Editing a minibinder against integration host factor subunit beta

The target was integration host factor subunit beta from a Marinimicrobia bacterium.

Target sequence: MTKAEIVEGVSQATGLTKVETETVMNGIMSTIISALENERRVELRGFGTFGVKRRDPRKARNPGTGETVFLPERYVPTFKPSALLRKNVNSALME

Starting binder sequence: SNKEEKIKQILATAYIIATKLDEELAEAGDNGDDKKVEETIESIFNLFIATLLKIIEVLKSNS

Modelled complex:
């Protein structure tokens, strides 16, 4: 499903114009990104939570040159699906 | 009910896709690929909205 298809569907469901809908969706995206840049979590109740996880330093290999590079301590974004979402997978498989 | 079963299937599919997107998100962040991070966050949010739209469609149907 493309962004355009999602904007169309939300526009029809809410009665907002496509421009208004896209503006809201872009604002939500910017909010999520900004929160993660500040190590803040964003929870979508019933679906999941955007967060940040710390990674230990490690060595990596540059696939283009073959050189060993050092990856420092870093923070990576994460998305953890909710318990409700996970529970529905099990119920669907068992029913 | 038939609607409840359809919704459960929609959520099960969303869970599988979200799990794969979380892996891509972590890898992009690990590689310092900021563009890919932003694209993957967008994909996860789009998954959330698409899932809601599919559930709304089921609730509006008479089947």
């Amino acid at each position: 499903m493309t962004k355009a298809e999602i904007v169309e569907g939300v526009s029809q469901a809410t009665g907002l114009t496509k421009v208004e809908t896209e503006t809201v969706m872009n604002g939500i995206m910017s909010t999520i990104i900004s929160a993660l840049e500040n190590e803040r979590r964003v929870e979508l109740r019933g679906f999941g939570t955007f967060g940040v996880k710390r990674r230990d330093p490690r060595k990596a290999r540059n696939p283009g040159t073959g050189e060993t590079v050092f990856l420092p301590e870093r923070y990576v974004p994460t998305f953890k699906p909710s318990a409700l979402l996970r529970k529905n997978v099990n119920s669907a498989l068992m029913e | 009910s038939n609607k409840e079963e359809k919704i459960k299937q929609i959520l099960a599919t969303a869970y599988i896709i979200a799990t794969k997107l979380d892996e891509e998100l972590a890898e992009a962040g690990d590689n310092g690929d900021d563009k890919k991070v932003e694209e993957t966050i967008e994909s996860i949010f789009n998954l959330f909205i698409a899932t809601l739209l599919k559930i709304i469609e089921v609730l509006k149907s008479n089947s």

All structures and binding effects described here were predicted by computation, and none was measured.

1. The first edit was L53→K in the binder's second helix, where leucine had rested against target I6, G9 and V10. The design came out far behind in the prediction, leaving the starting sequence as the incumbent. No reliable binding pose emerged, plausibly because a charged lysine suited this nonpolar patch poorly.

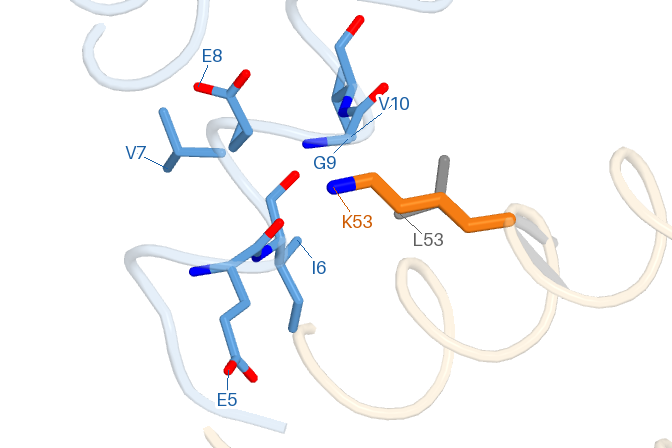
Binder L53→K is overlaid on the incumbent's pose near target I6, G9 and V10, with the old side chain gray, the new one orange and target residues blue. Throughout, dashed lines are the polar contacts of just the one model drawn; a bond that most other predictions lack is treated as absent in the text.

2. This design paired L25→K in the first helix with N46→H in the second. The leucine had touched target P77 and T78, and the asparagine target I6. The pair was predicted to impair binding severely and was dropped. The binder could not be placed confidently; losing leucine's hydrophobic contact may have contributed, though neither edit was tested alone.

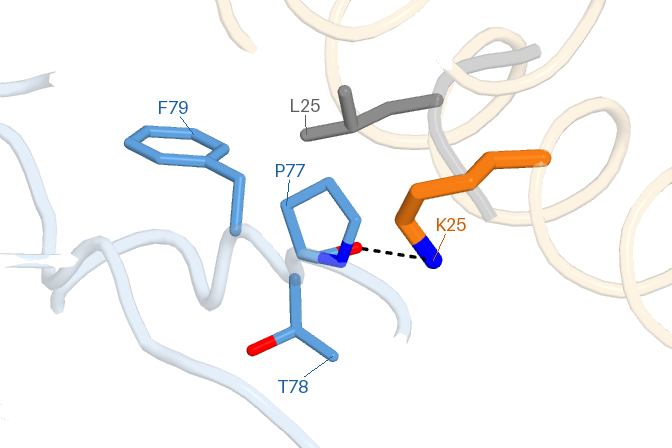
Binder L25→K is shown beside target P77, T78 and F79.

3. K8→A and D30→P replaced two first-helix residues that formed salt bridges, the lysine with target E95 and the aspartate with target R58 and R74. By the score, the design was far inferior to the incumbent. Its pose was uncertain, perhaps owing to the lost charge pairs or to proline's constraint on the backbone.

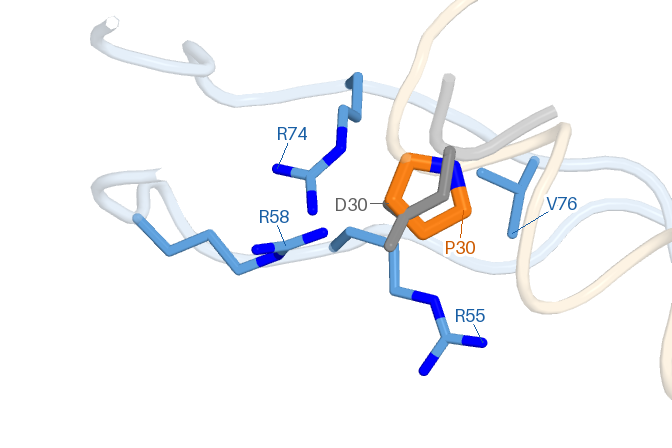
Binder D30→P is overlaid on the incumbent's pose near target R55, R58 and R74.

4. F45→D changed a second-helix phenylalanine that lay against target I28 and M29. The edit was expected to reduce affinity sharply and was discarded. No dependable complex was found, probably because it traded a large hydrophobic ring for a small carboxylate that is costly to bury.

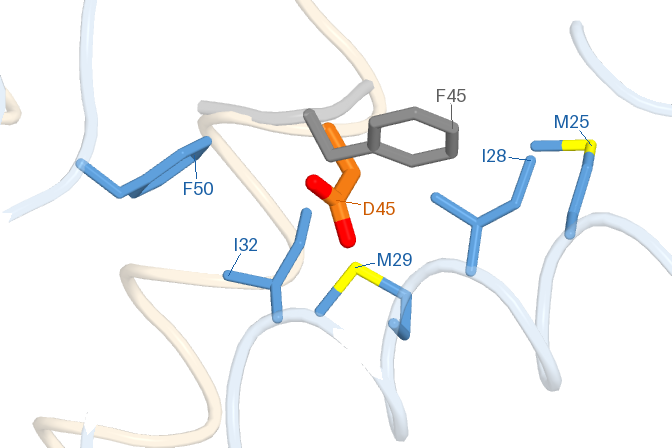
Binder F45→D is overlaid on the incumbent's pose among target M25, I28, M29 and I32.

5. L11→H altered a first-helix contact with target L85 and N88. This design came out ahead in the prediction and became the incumbent. Histidine kept both neighbours, reached target L84 and hydrogen-bonded to N88, while binder A14 gained contact with target L85. A ring capable of both packing and hydrogen bonding may have suited this partly polar site.

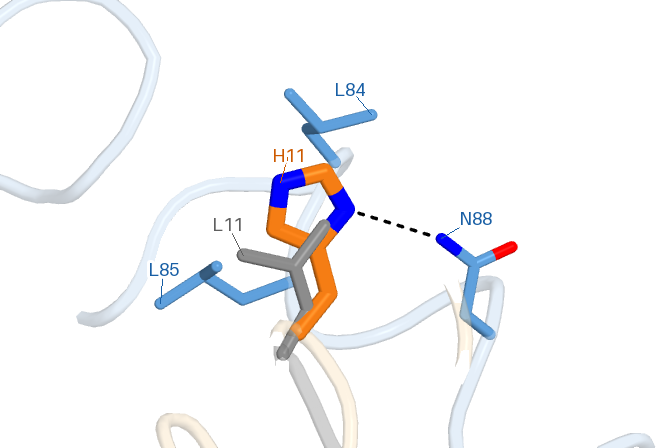
Binder L11→H is shown with target L84, L85 and N88.

6. A26→L enlarged a first-helix alanine that only grazed target P77. Predicted binding was essentially unchanged, so the incumbent stayed. Leucine brushed target R55, V76 and P77, apparently too lightly to matter, and binder E5 sat near the like-charged target E95.

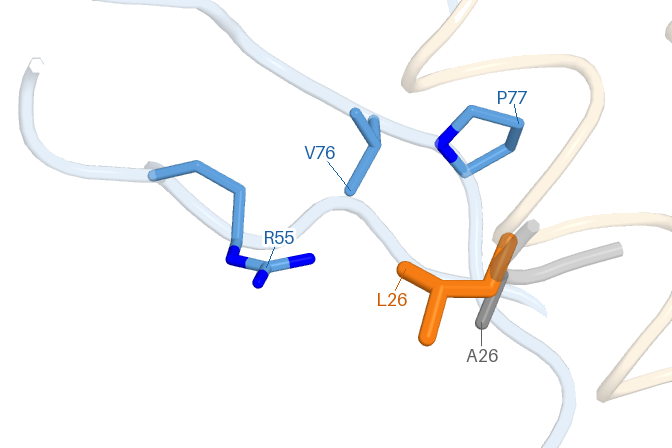
Binder A26→L is shown near target R55, V76 and P77.

7. N46→L and F48→Y came together in the second helix, where the asparagine had touched target I6 and the phenylalanine target L44 and F47. The pair was predicted to improve binding, and both edits joined H11 in the incumbent. Binder L46 contacted target K3 as well as I6, Y48 kept the old ring's partners, and binder F45 reached target M25. Broader hydrophobic packing was a plausible cause, though the credit could not be divided.

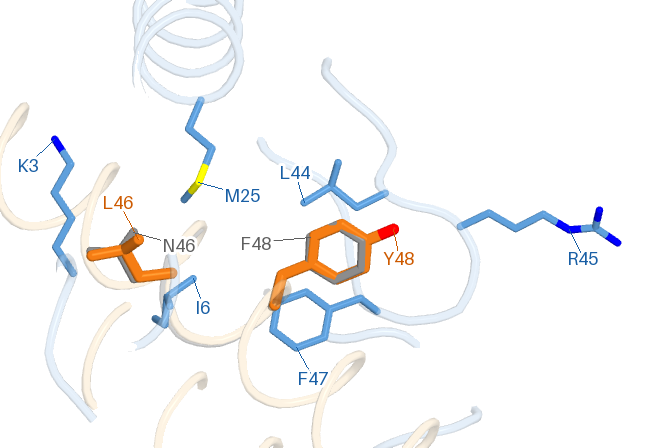
Binder N46→L and F48→Y are shown with target K3, I6, L44 and F47.

8. G29→I and A50→L each added bulk. The first-helix glycine had skimmed target V76 and P77, while the second-helix alanine had sat against target M1 and I6. The design fell far behind the incumbent in the prediction. It had no trustworthy pose, so crowding at either small position was only a possible explanation.

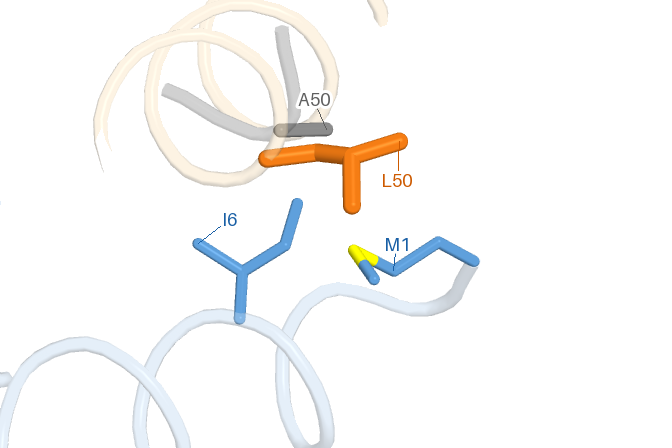
Binder A50→L is overlaid on the incumbent's pose beside target M1 and I6.

9. A18→L changed a first-helix contact with target F79, and F45→Q replaced the ring lying on target M25, I28 and M29. A large reduction in affinity was expected, and neither edit was kept. The binder's placement was unresolved. As in design 4, a polar residue at binder position 45 may have been the trouble, though leucine could also have crowded position 18.

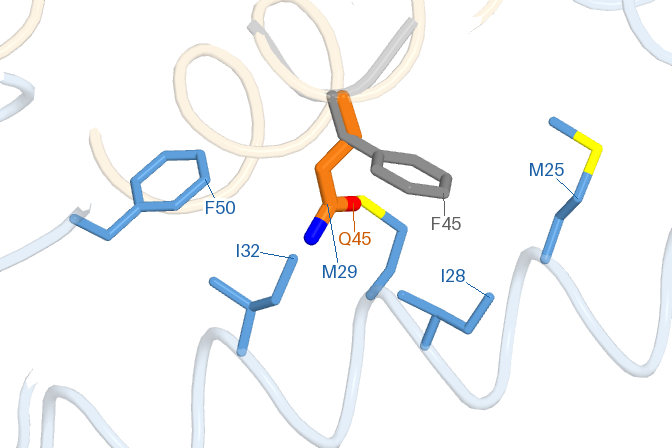
Binder F45→Q is overlaid on the incumbent's pose among target M25, I28 and M29.

10. H11→Q was combined with I44→L. The histidine had touched target L84 and L85 and hydrogen-bonded to N88; the second-helix isoleucine had met target F50 and F79. The design proved far inferior by the score and was set aside. Glutamine retained the hydrogen bond but lost target L84, while leucine kept both aromatic partners. These modest differences did not explain so large a drop.

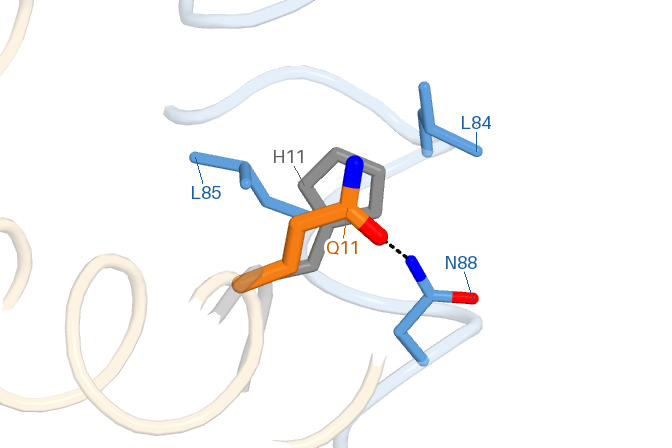
Binder H11→Q is shown with target L84, L85 and N88.

11. H11→L reverted the histidine beside target L84, L85 and N88, while D22→A replaced a first-helix aspartate that touched target F79 and hydrogen-bonded to its backbone. The prediction came out about level, and the incumbent stood. Both hydrogen bonds disappeared, along with some packing, but leucine still met target L85 and N88, and alanine target F79. Neither bond seemed indispensable in this background.

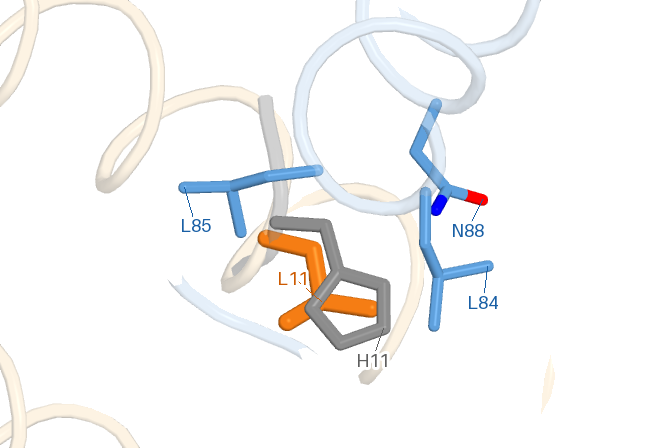
Binder H11→L is shown beside target L84, L85 and N88.

12. A26→L was tried on the incumbent that now carried L46 and Y48, where the alanine lightly touched target R55, V76 and P77. Expected affinity hardly moved, and the edit was not adopted. Leucine made the same glancing contacts, while binder I41 lost target L36. The extra bulk apparently found little to grip.

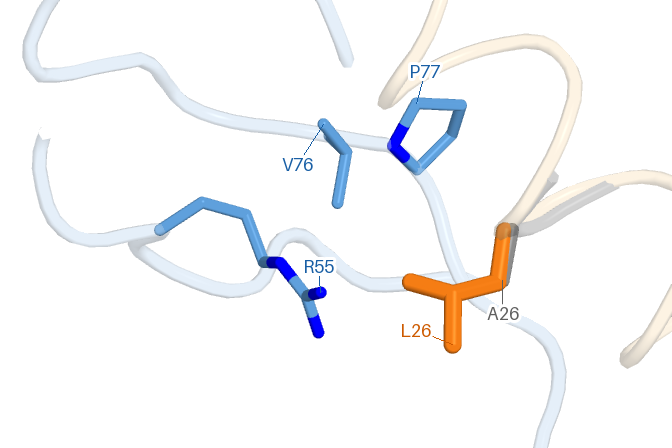
Binder A26→L is shown with target R55, V76 and P77.

13. This design combined K8→R, Y15→Q, G29→L and A50→L. In the first helix, the lysine had touched target N88, the tyrosine had covered target P81, L85, R86 and V89, and the glycine had grazed target V76 and P77. The alanine had met target M1 and I6. Together the edits were predicted to impair binding greatly, and all were dropped. No convincing pose remained; possible causes included losing the aromatic ring and enlarging the same small residues as in design 8.

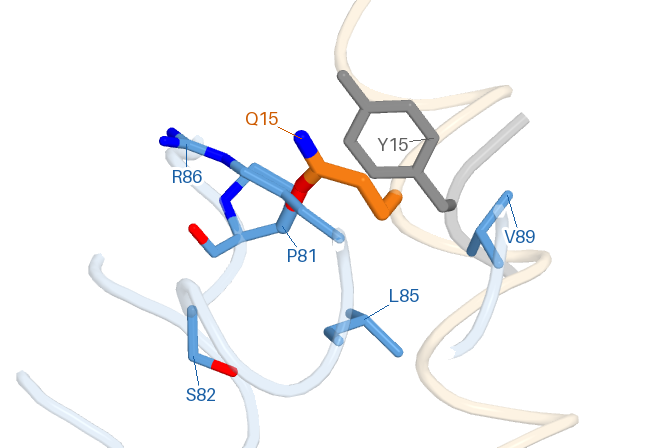
Binder Y15→Q is shown with target P81, L85, R86 and V89.

14. D22→S, A26→L, I49→L and K54→N were made together. The aspartate had bonded to the backbone of target F79, and the alanine had skimmed target R55, V76 and P77. In the second helix, the isoleucine had touched target I6, while the lysine had no consistent partner. The design was superior by the score, and all four edits entered the incumbent. Serine preserved the backbone hydrogen bond, and binder L49 added target M25, whereas binder L26 and N54 made only faint contacts. Binder A18 shifted from target F79 to P81, and binder I41 lost target I33 and L36. An uncharged hydrogen-bonding partner or the added packing may have helped, but neither was isolated.

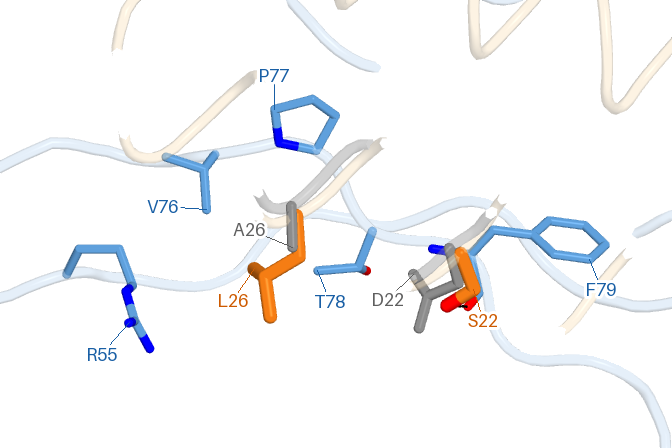
Binder D22→S and A26→L are shown along target V76, P77, T78 and F79.

15. K8→R exchanged one positive side chain for another where lysine had lain against target N88 and S91. The design roughly tied with the incumbent by the score, so lysine stayed. Arginine formed a salt bridge with target E95 instead, and binder A18 lost target P81. The gain and losses may have cancelled.

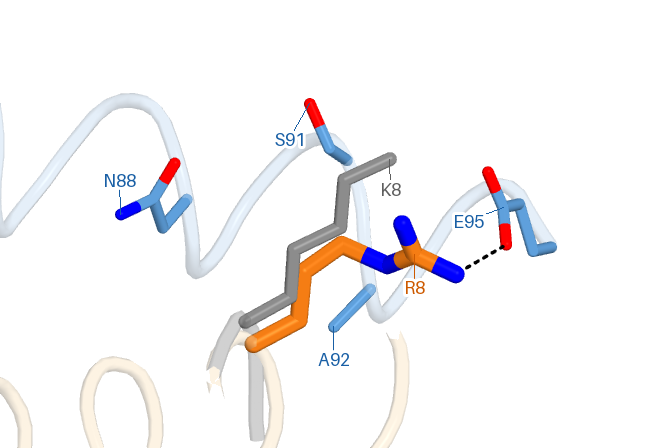
Binder K8→R is shown near target N88, S91, A92 and E95.

16. H11→L, Y15→M, E42→S and L53→K spanned both helices. The histidine had met target L84, L85 and N88, and the tyrosine target P81, L85, R86 and V89. The glutamate had formed a salt bridge with target K3 and touched M29, while the leucine had rested on target I6 and G9. The set was expected to reduce affinity greatly and was rejected. Methionine kept tyrosine's partners, but the salt bridge and the hydrogen bond to target N88 vanished, lysine only brushed target M1 and G9, and binder I41 and F45 lost some packing. Design 1 made L53→K a likely contributor.

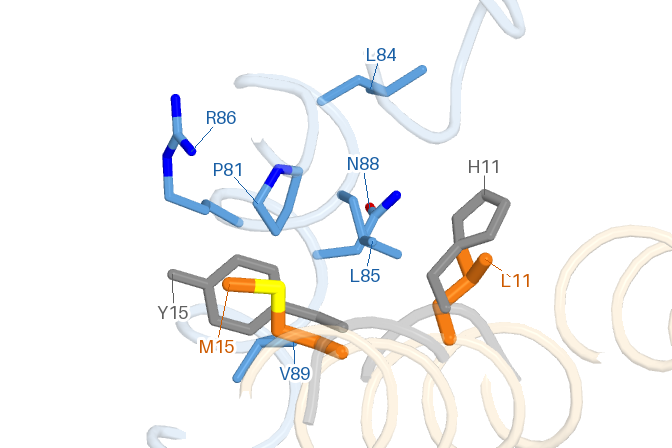
Binder Y15→M and H11→L are shown with target P81, L84, L85, R86, N88 and V89.

17. H11→F, L25→F, D30→Y and Y48→W each introduced a larger aromatic side chain. The histidine had contacted target L84, L85 and N88, the leucine target P77 and T78, and the tyrosine target L44 and F47; the aspartate had paired with target R55 and R74. The prediction put this design far behind the incumbent. Its binding geometry was uncertain, with overcrowding and lost salt bridges both plausible reasons.

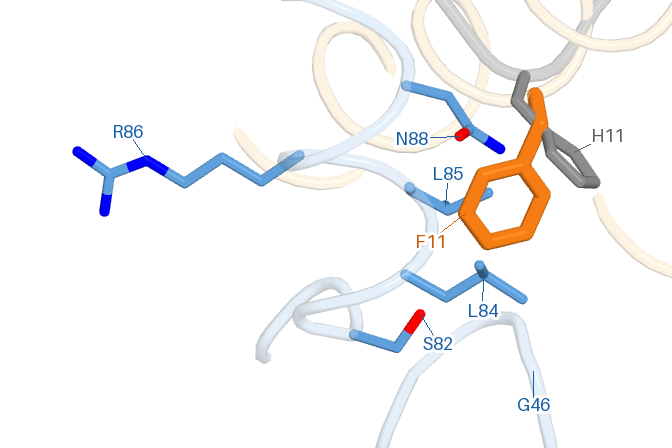
Binder H11→F is overlaid on the incumbent's pose near target L84, L85 and N88.

18. N31→Q changed a first-helix residue with no lasting target contact, and I41→W replaced a second-helix isoleucine set against target M29 and F50. The pair was predicted to impair binding severely and was not retained. Glutamine grazed target L71, and tryptophan added target I32, I33 and L36. Binder F45 traded target M25 for I32, and binder E38 lost target I33. The bulky ring may have disturbed its neighbours' fit despite touching more of the target.

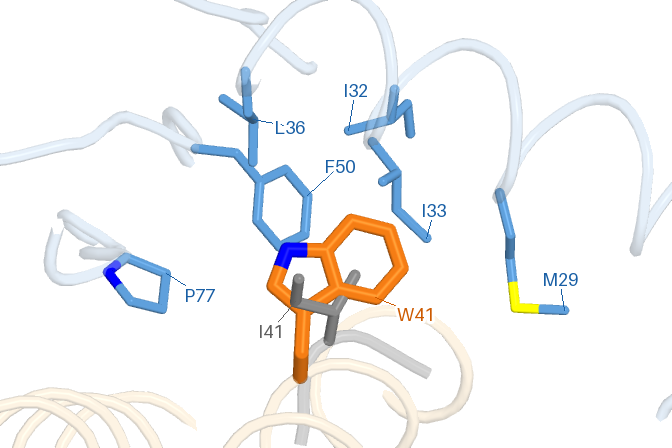
Binder I41→W is shown among target M29, I32, I33, L36 and F50.

The best overall was design 14, which came out far ahead of the start in the prediction and had a confidently modelled interface. It carried L11→H, D22→S, A26→L, N46→L, F48→Y, I49→L and K54→N.

Final binder sequence: SNKEEKIKQIHATAYIIATKLSEELLEAGDNGDDKKVEETIESIFLLYLATLLNIIEVLKSNS

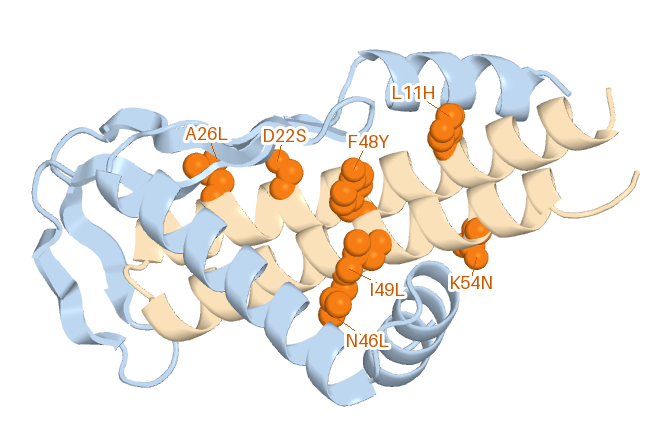
The whole final complex is shown with the target pale blue, the binder pale orange and the side chains that differ from the start as orange spheres.

Against this target, the predictions favored a hydrophobic face on the binder's second helix, built from I41, I44, F45, L46, L47, Y48, L49, A50 and L53. Single edits gave the clearest support for keeping F45 and L53 nonpolar. On the first helix, the favored arrangement placed histidine at 11 beside target N88, tyrosine at 15 over target L85 and V89, a small serine at 22 against target F79, and leucine at 25 on target P77 and T78. Acidic binder residues at 30 and 42 paired with target R55 and R74 and with target K3, respectively. Most of these preferences rested on modelled contacts and combined edits, so they were less certain.

Binder position 8 tolerated lysine or arginine, and position 26 alanine or leucine. The predictions disfavored charge at binder positions 45 and 53, along with combinations that removed the acidic residues at 30 or 42, enlarged G29 and A50, or placed tryptophan at 41. Overall, they favored modest changes that extended the existing packing over large additions of bulk.